The target is an HK97 gp10 family phage protein from a Candidatus Melainabacteria bacterium. Its binding site is largely helical, lies mostly near the C-terminus, and mixes hydrophobic and charged side chains.

Target sequence: MTDDFEQALAFETLAASLKMDQKAAADMVEQLARMLNSCLPDSVEIKRGGNIFSKEKPVEQMTIKFDDSHYQIVKVSNGRYSAKHLKMVRGVALKTTEMPFDKCFNEIVENLAKMAENNAAARMALNKFVLG

Starting 84-residue minibinder: SMSLMMKVIEYLRSINKKIQKGAPDEEIRKLEEELIRVVKKEGKNVSEEKRRFIRALLRVTFENEQDVNPRIGEVARIALELLQ

The two are predicted to dock like this:
Amino acid sequence: MTDDFEQALAFETLAASLKMDQKAAADMVEQLARMLNSCLPDSVEIKRGGNIFSKEKPVEQMTIKFDDSHYQIVKVSNGRYSAKHLKMVRGVALKTTEMPFDKCFNEIVENLAKMAENNAAARMALNKFVLG
Amino acid sequence: SMSLMMKVIEYLRSINKKIQKGAPDEEIRKLEEELIRVVKKEGKNVSEEKRRFIRALLRVTFENEQDVNPRIGEVARIALELLQ
């Protein structure tokens, strides 16, 4: 019981810290974009902001494409993103569902884990993402 | 609320960061024990499909890290065995 309470409190503190760190959310999106573009370029479409002379080109929009599920992440402000799931049938989005960013992120990782069972590029992408 | 899979990822990232920073062994061990405890506590409360995804994640971490970062590889292996 004491260990369960201490574990729950420690995890809640860690989770609250990560959710409040908008720089961490932006870093996670950039890492996901770079990793997917490197390992699974055909599964991702990325739009970056900044002007053509800017040194930094932050992710403004990213679409991650799995067979019947696409996920779209759109920058709302620094460190804050909106997310959607698109149910795809034969290349057409039949249903679009807005979702919390953290749920979208979880589902992307689940899809990568599913692909990794028999796809070496997905395995590489997953490992790079997990360990950051 | 955070899924078990995301908790596992966040613990692995935290452990890896502390290893790279040369943190004291006790600090790293505490996070390793917390990861194991969470997997033990929550592993049977998620669907088999989600356990399969978490096992795939842990297997990939173990296989890619066991030779170059054996400490993170070992904790991933232990967590994987708990989810068999």

The binder meets the site mainly through helices 1 and 3. All structures and outcomes described here come from computation, and none has been measured experimentally.

## Position 53

F53Y increases predicted affinity and gives the current lead. Phe53 lies in helix 3 against the target's Glu110 and Ala113, whereas Tyr53 rests on Glu110 and Lys114. A ring bearing a hydroxyl plausibly suits these charged neighbours. The binder's Leu57 also gains contact with target Leu126.

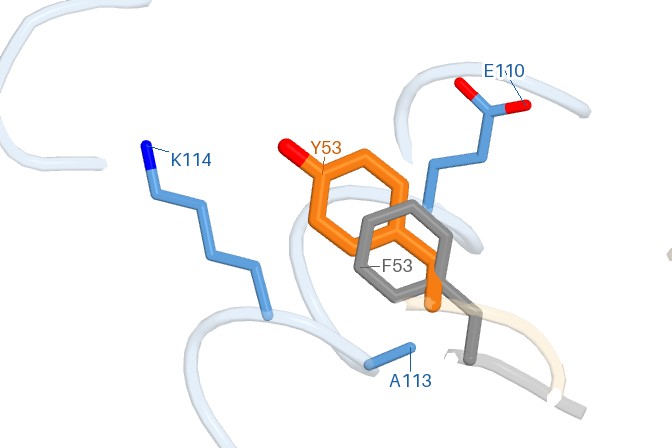
F53Y near target Glu110, Ala113 and Lys114, with the old side chain gray, the new one orange and target residues blue. In every panel, a dashed line is a polar contact in that particular model; a bond that most other predictions lack is treated as absent in the text.

## Positions 8 and 61

V8I+T61V is predicted to be helpful and is carried forward. Position 8, in helix 1, makes no consistent target contact before or after. Thr61 only grazes the target's Asn127 and Val130, while the similarly sized, nonpolar Val61 settles against Val130. The binder's Met6 also reaches target Met28. The hydrophobic match at 61 is a plausible cause, though it is not tested alone.

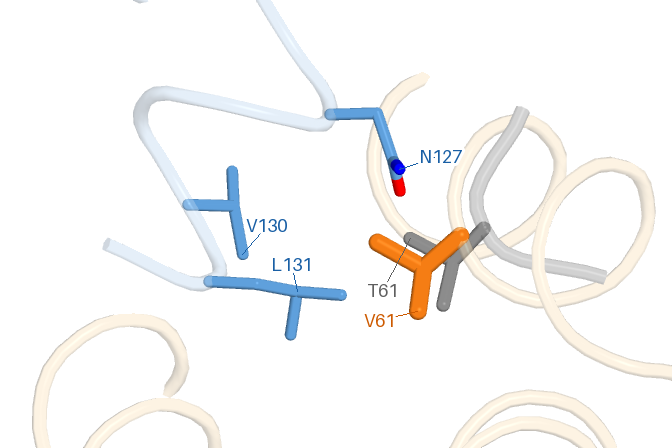
T61V beside target Asn127, Val130 and Leu131.

## Position 53 with leucine

With Y53L, predicted affinity falls, so Tyr53 stays. Leucine still touches the target's Glu110 and Lys114, but the binder's Ala56 loses target Ala113. The smaller side chain may support this patch less well in the present background.

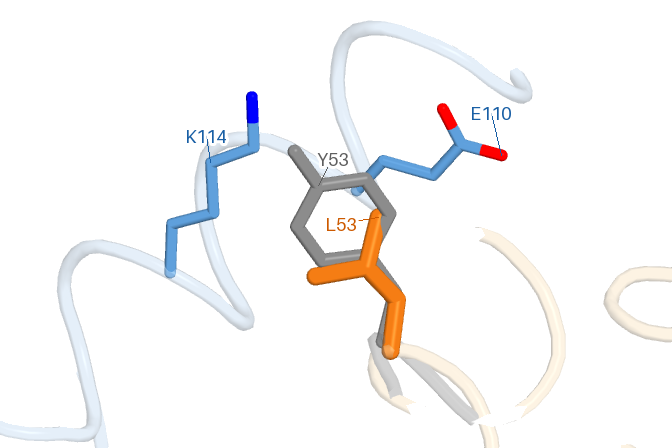
Y53L beside target Glu110 and Lys114.

## Positions 61 and 65

V61L+E65V is a far poorer predicted binder and is discarded. Leu61 extends beyond the target's Val130 to Asn127 and Leu131, while Val65 keeps Leu131 but cannot replace the hydrogen bond from Glu65 to Asn127. The binder's Arg13 loses Leu131 and its bond to the Val130 backbone, and Leu57 also loses Val130. Crowding, the missing polar contact, or both could be responsible.

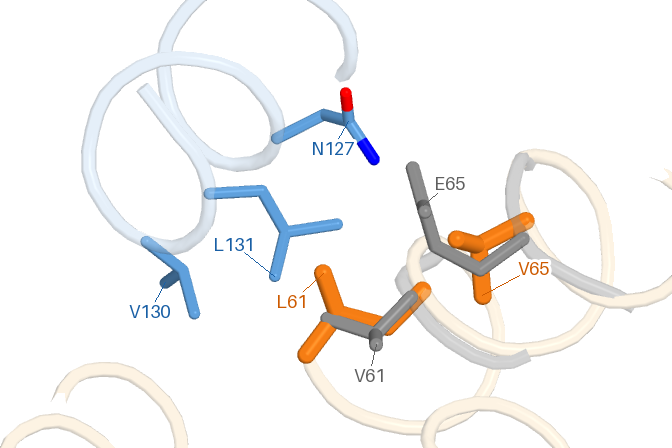
V61L+E65V near target Asn127, Val130 and Leu131, with the old binder laid onto the new pose.

## Position 50

K50N is predicted to destabilize the complex and is not kept. Lys50, in helix 3, forms a salt bridge with the target's Glu110, whereas the shorter, neutral Asn50 hydrogen-bonds to Asn106, which the binder's Ser3 releases. A new salt bridge from binder Glu49 to target Lys103 apparently does not compensate.

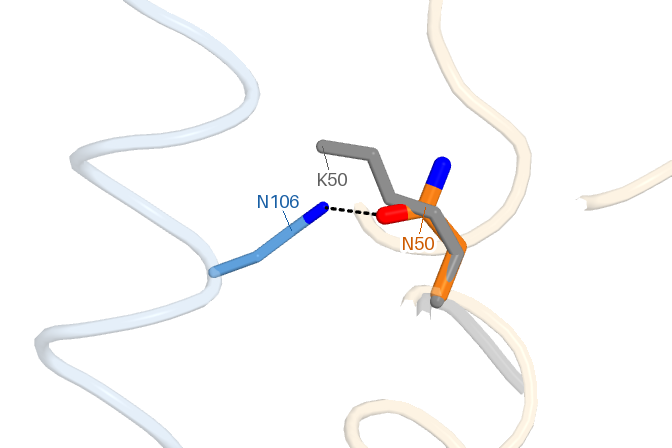
K50N beside target Asn106, with the old binder laid onto the new pose.

## Positions 6, 13, 56 and 72

Predicted affinity decreases sharply with M6E+R13N+A56M+I72V, and the current lead stands. The variant cannot be placed reliably, so only the old contacts are informative. Met6 touches the target's Met28 and Phe105, Ala56 touches Ala113, and Ile72 touches Leu131. Arg13 hydrogen-bonds to Gln31 and the backbone of Phe129 and Val130, a network probably beyond asparagine's reach. No single substitution can be blamed.

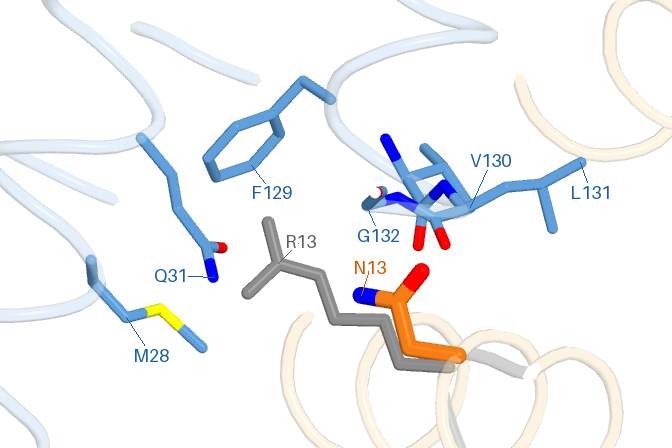
R13N near target Gln31, Phe129 and Val130, with the variant laid onto the earlier design's pose.

## Positions 50 and 53

K50R+Y53F is predicted to be very harmful and is dropped. Arg50 preserves the salt bridge to the target's Glu110, and Phe53 still meets Glu110 and Lys114, although binder Ala56 again loses target Ala113. Removing the hydroxyl reverses an earlier gain, but these modest contact changes do not explain the size of the loss.

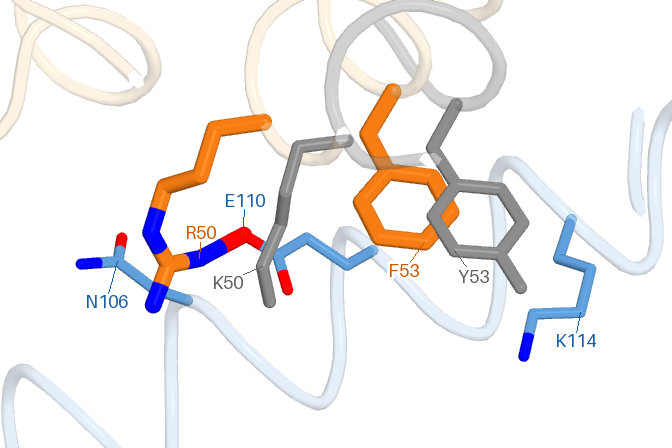
K50R+Y53F near target Asn106, Glu110 and Lys114.

## Positions 9 and 52

I9K+R52I greatly lowers predicted affinity and is set aside. Ile9, in helix 1, rests on the target's Val130. Lys9 adds Phe129 and a hydrogen bond to Gln31, but the binder's Arg13 loses its backbone bonds and Leu131, suggesting competition between neighbouring cations. In helix 3, Ile52 forfeits the salt bridge from Arg52 to target Glu117 and finds no lasting replacement. Either change may contribute.

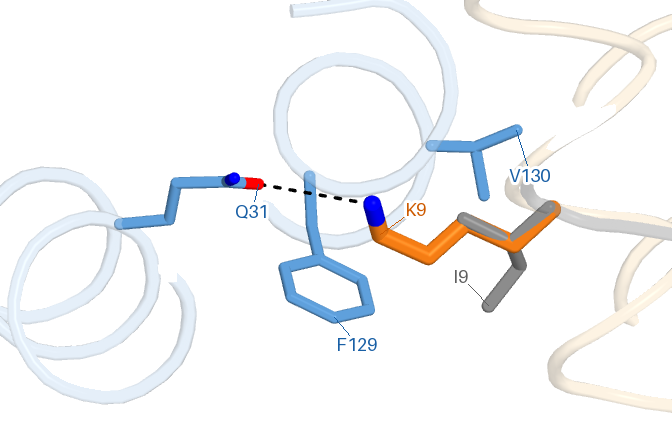
I9K near target Gln31, Phe129 and Val130, with the old binder laid onto the new pose.

## Positions 5 and 13

M5R+R13K is predicted to destabilize the complex severely, leaving the current lead in place. No dependable pose emerges. Arginine puts a charge where Met5 lay against the target's Val109 and Glu110, and lysine keeps the charge of Arg13 but lacks its broad hydrogen-bonding head. Both designs that replace Arg13 lose a reliable pose, which suggests its importance without isolating it.

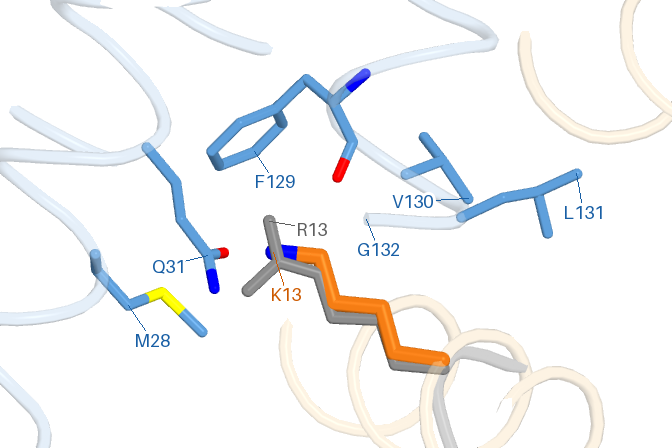
R13K near target Gln31, Phe129 and Val130, with the variant laid onto the earlier design's pose.

## Position 9

I9Q leaves predicted affinity essentially unchanged and is not adopted. Gln9 retains the target's Val130 and adds hydrogen bonds to Gln31 and the Phe129 backbone. However, the pose shifts: binder Met5 trades target Val109 and Glu110 for Met28 and Val130, and binder Ser3 loses target Asn106. Gains and losses appear to cancel.

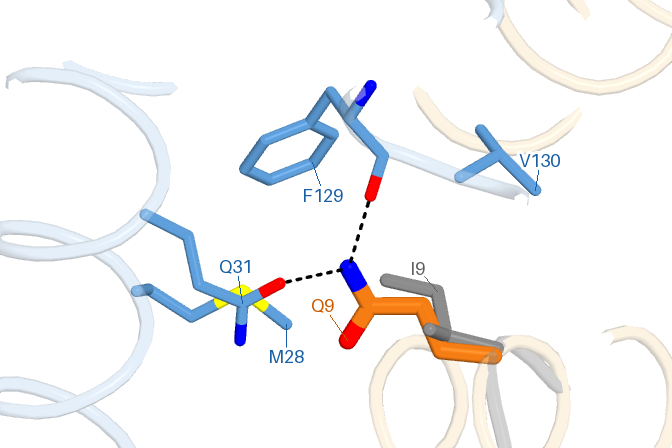
I9Q near target Met28, Gln31, Phe129 and Val130, with the old binder laid onto the new pose.

## Position 56

Predicted affinity rises with A56I, which joins the current lead. Ala56, in helix 3, reaches only the target's Ala113, while Ile56 also lies against Glu117. The larger nonpolar side chain probably fills room left by the small target alanine.

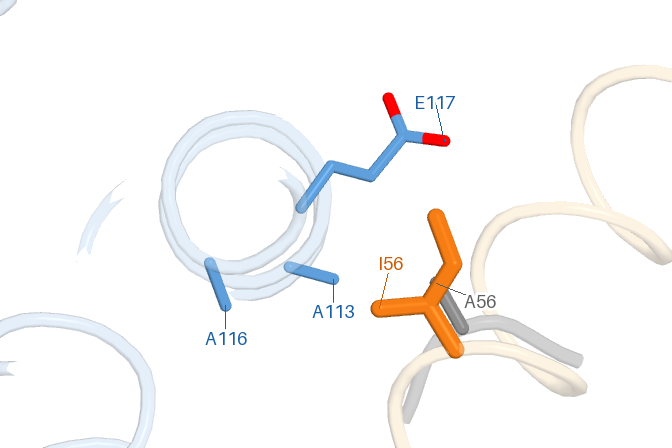
A56I beside target Ala113, Ala116 and Glu117.

## Positions 57, 60, 64 and 72

L57W+V60W+N64H+I72W is a much poorer predicted binder and is not retained. Trp57 adds a hydrogen bond to the target's Asn127 and Trp72 adds contact with Val130, but Trp60 loses Leu126 and His64 leaves Asn127. The binder's Arg13 also loses its bond to the Val130 backbone. Together, the rings may be too bulky for this surface.

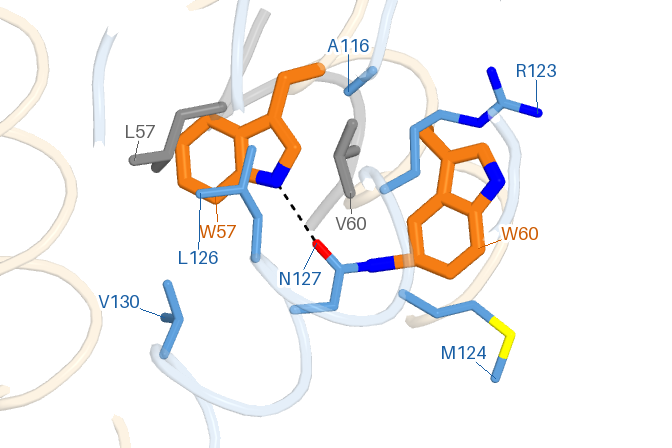
L57W and V60W near target Arg123, Leu126, Asn127 and Val130.

## Position 64 with serine

N64S is predicted to be harmless but brings no gain, so Asn64 remains. Both side chains touch the target's Asn127 from helix 3. Binder Ile72 loses target Leu131 without evident cost.

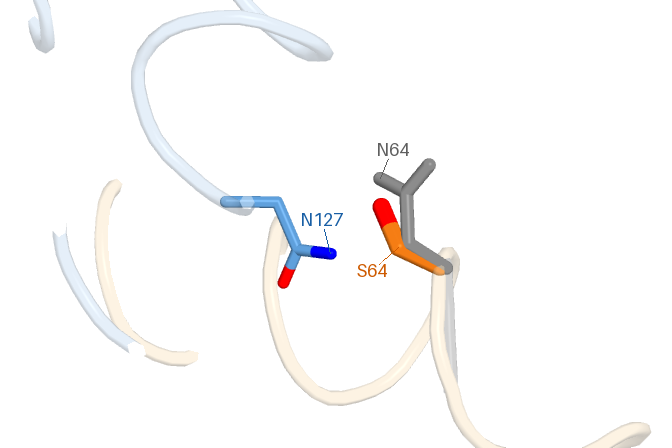
N64S beside target Asn127, with the old binder laid onto the new pose.

## Position 10

Predicted affinity holds steady with E10K, which is not carried forward. Glu10, in helix 1, just brushes the target's Met28, and Lys10 has no persistent partner. The sign of the charge seems unimportant here.

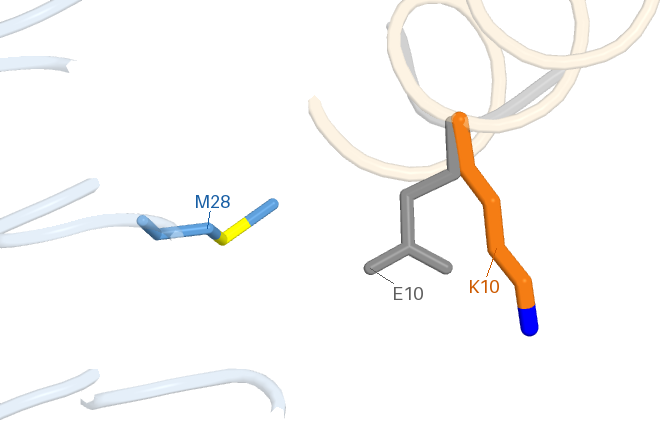
E10K near target Met28.

## Position 64 with methionine

N64M makes little difference to predicted affinity, and the current lead is unchanged. Met64 extends from the target's Asn127 to Arg123 and Met124, and binder Glu63 gains a salt bridge to Arg123. With serine also tolerated, this position appears to contribute little despite the added contacts.

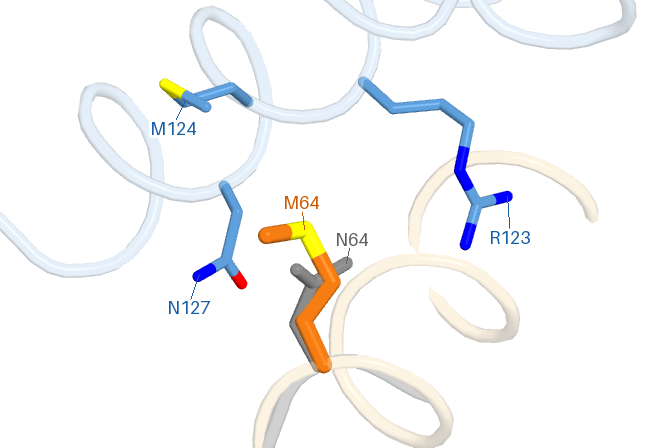
N64M near target Arg123, Met124 and Asn127, with the old binder laid onto the new pose.

## Positions 10, 14, 53 and 57

E10F+S14P+Y53L+L57M is predicted to stabilize the complex and becomes the current lead. Unlike the marginal Glu10, Phe10 lies against the target's Ser17, Met20 and Met28. Position 14 stays off the interface, Leu53 adds Ala113 to Glu110 and Lys114, and Met57 keeps Leu126 and Val130. The binder's Arg13 gains target Gly132 but loses packing with Phe129 and its bond to the Val130 backbone, so that bond is apparently dispensable. Covering the methionines with a ring is an attractive explanation, but remains unisolated. Since Y53L alone was predicted to be harmful, its effect is either outweighed or altered by the new background.

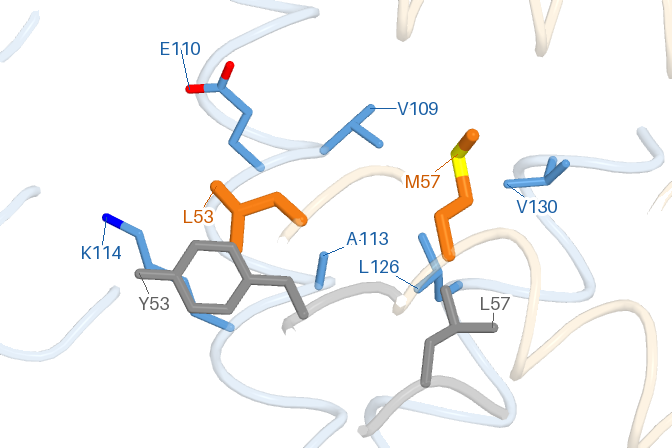
Y53L and L57M near target Glu110, Ala113, Lys114, Leu126 and Val130.

## What the predictions favor

The best design overall carries V8I+E10F+S14P+F53L+A56I+L57M+T61V and is a far better predicted binder than the starting design.

Final sequence: SMSLMMKIIFYLRPINKKIQKGAPDEEIRKLEEELIRVVKKEGKNVSEEKRRLIRIMLRVVFENEQDVNPRIGEVARIALELLQ

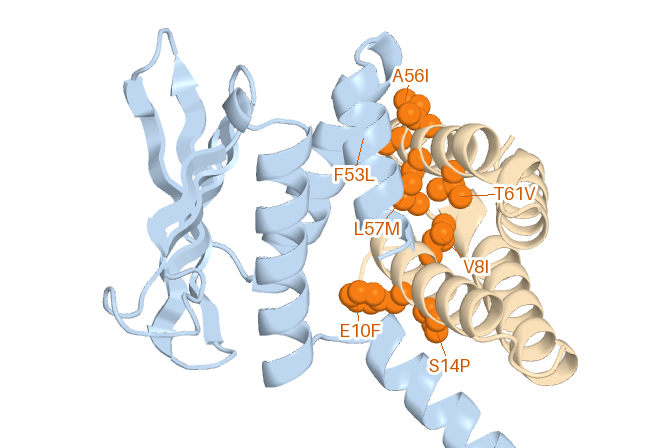
The final complex, with the target pale blue, the binder pale orange and side chains that differ from the start as orange spheres.

The predictions favor moderately sized nonpolar side chains at binder positions 9, 12, 57, 60 and 61, covering the target's Leu126, Val130 and Leu131, although position 9 tolerates glutamine. They also favor methionines at 5 and 6 against target Val109 and Phe105, isoleucine at 56 over Ala113 and, less certainly, phenylalanine at 10 against Met20 and Met28. At 53, tyrosine does best in single substitutions, while leucine is accommodated in the final combination.

Around this core, the favored polar contacts join binder Arg13 to target Gln31 and the Phe129 backbone, Lys50 to Glu110, Arg52 to Glu117, and Glu65 to Asn127. Only Lys50 among these is tested alone, and position 64 is permissive. The predictions argue against combinations that replace or displace Arg13, remove these salt bridges, or crowd the target's C-terminal helix with large side chains.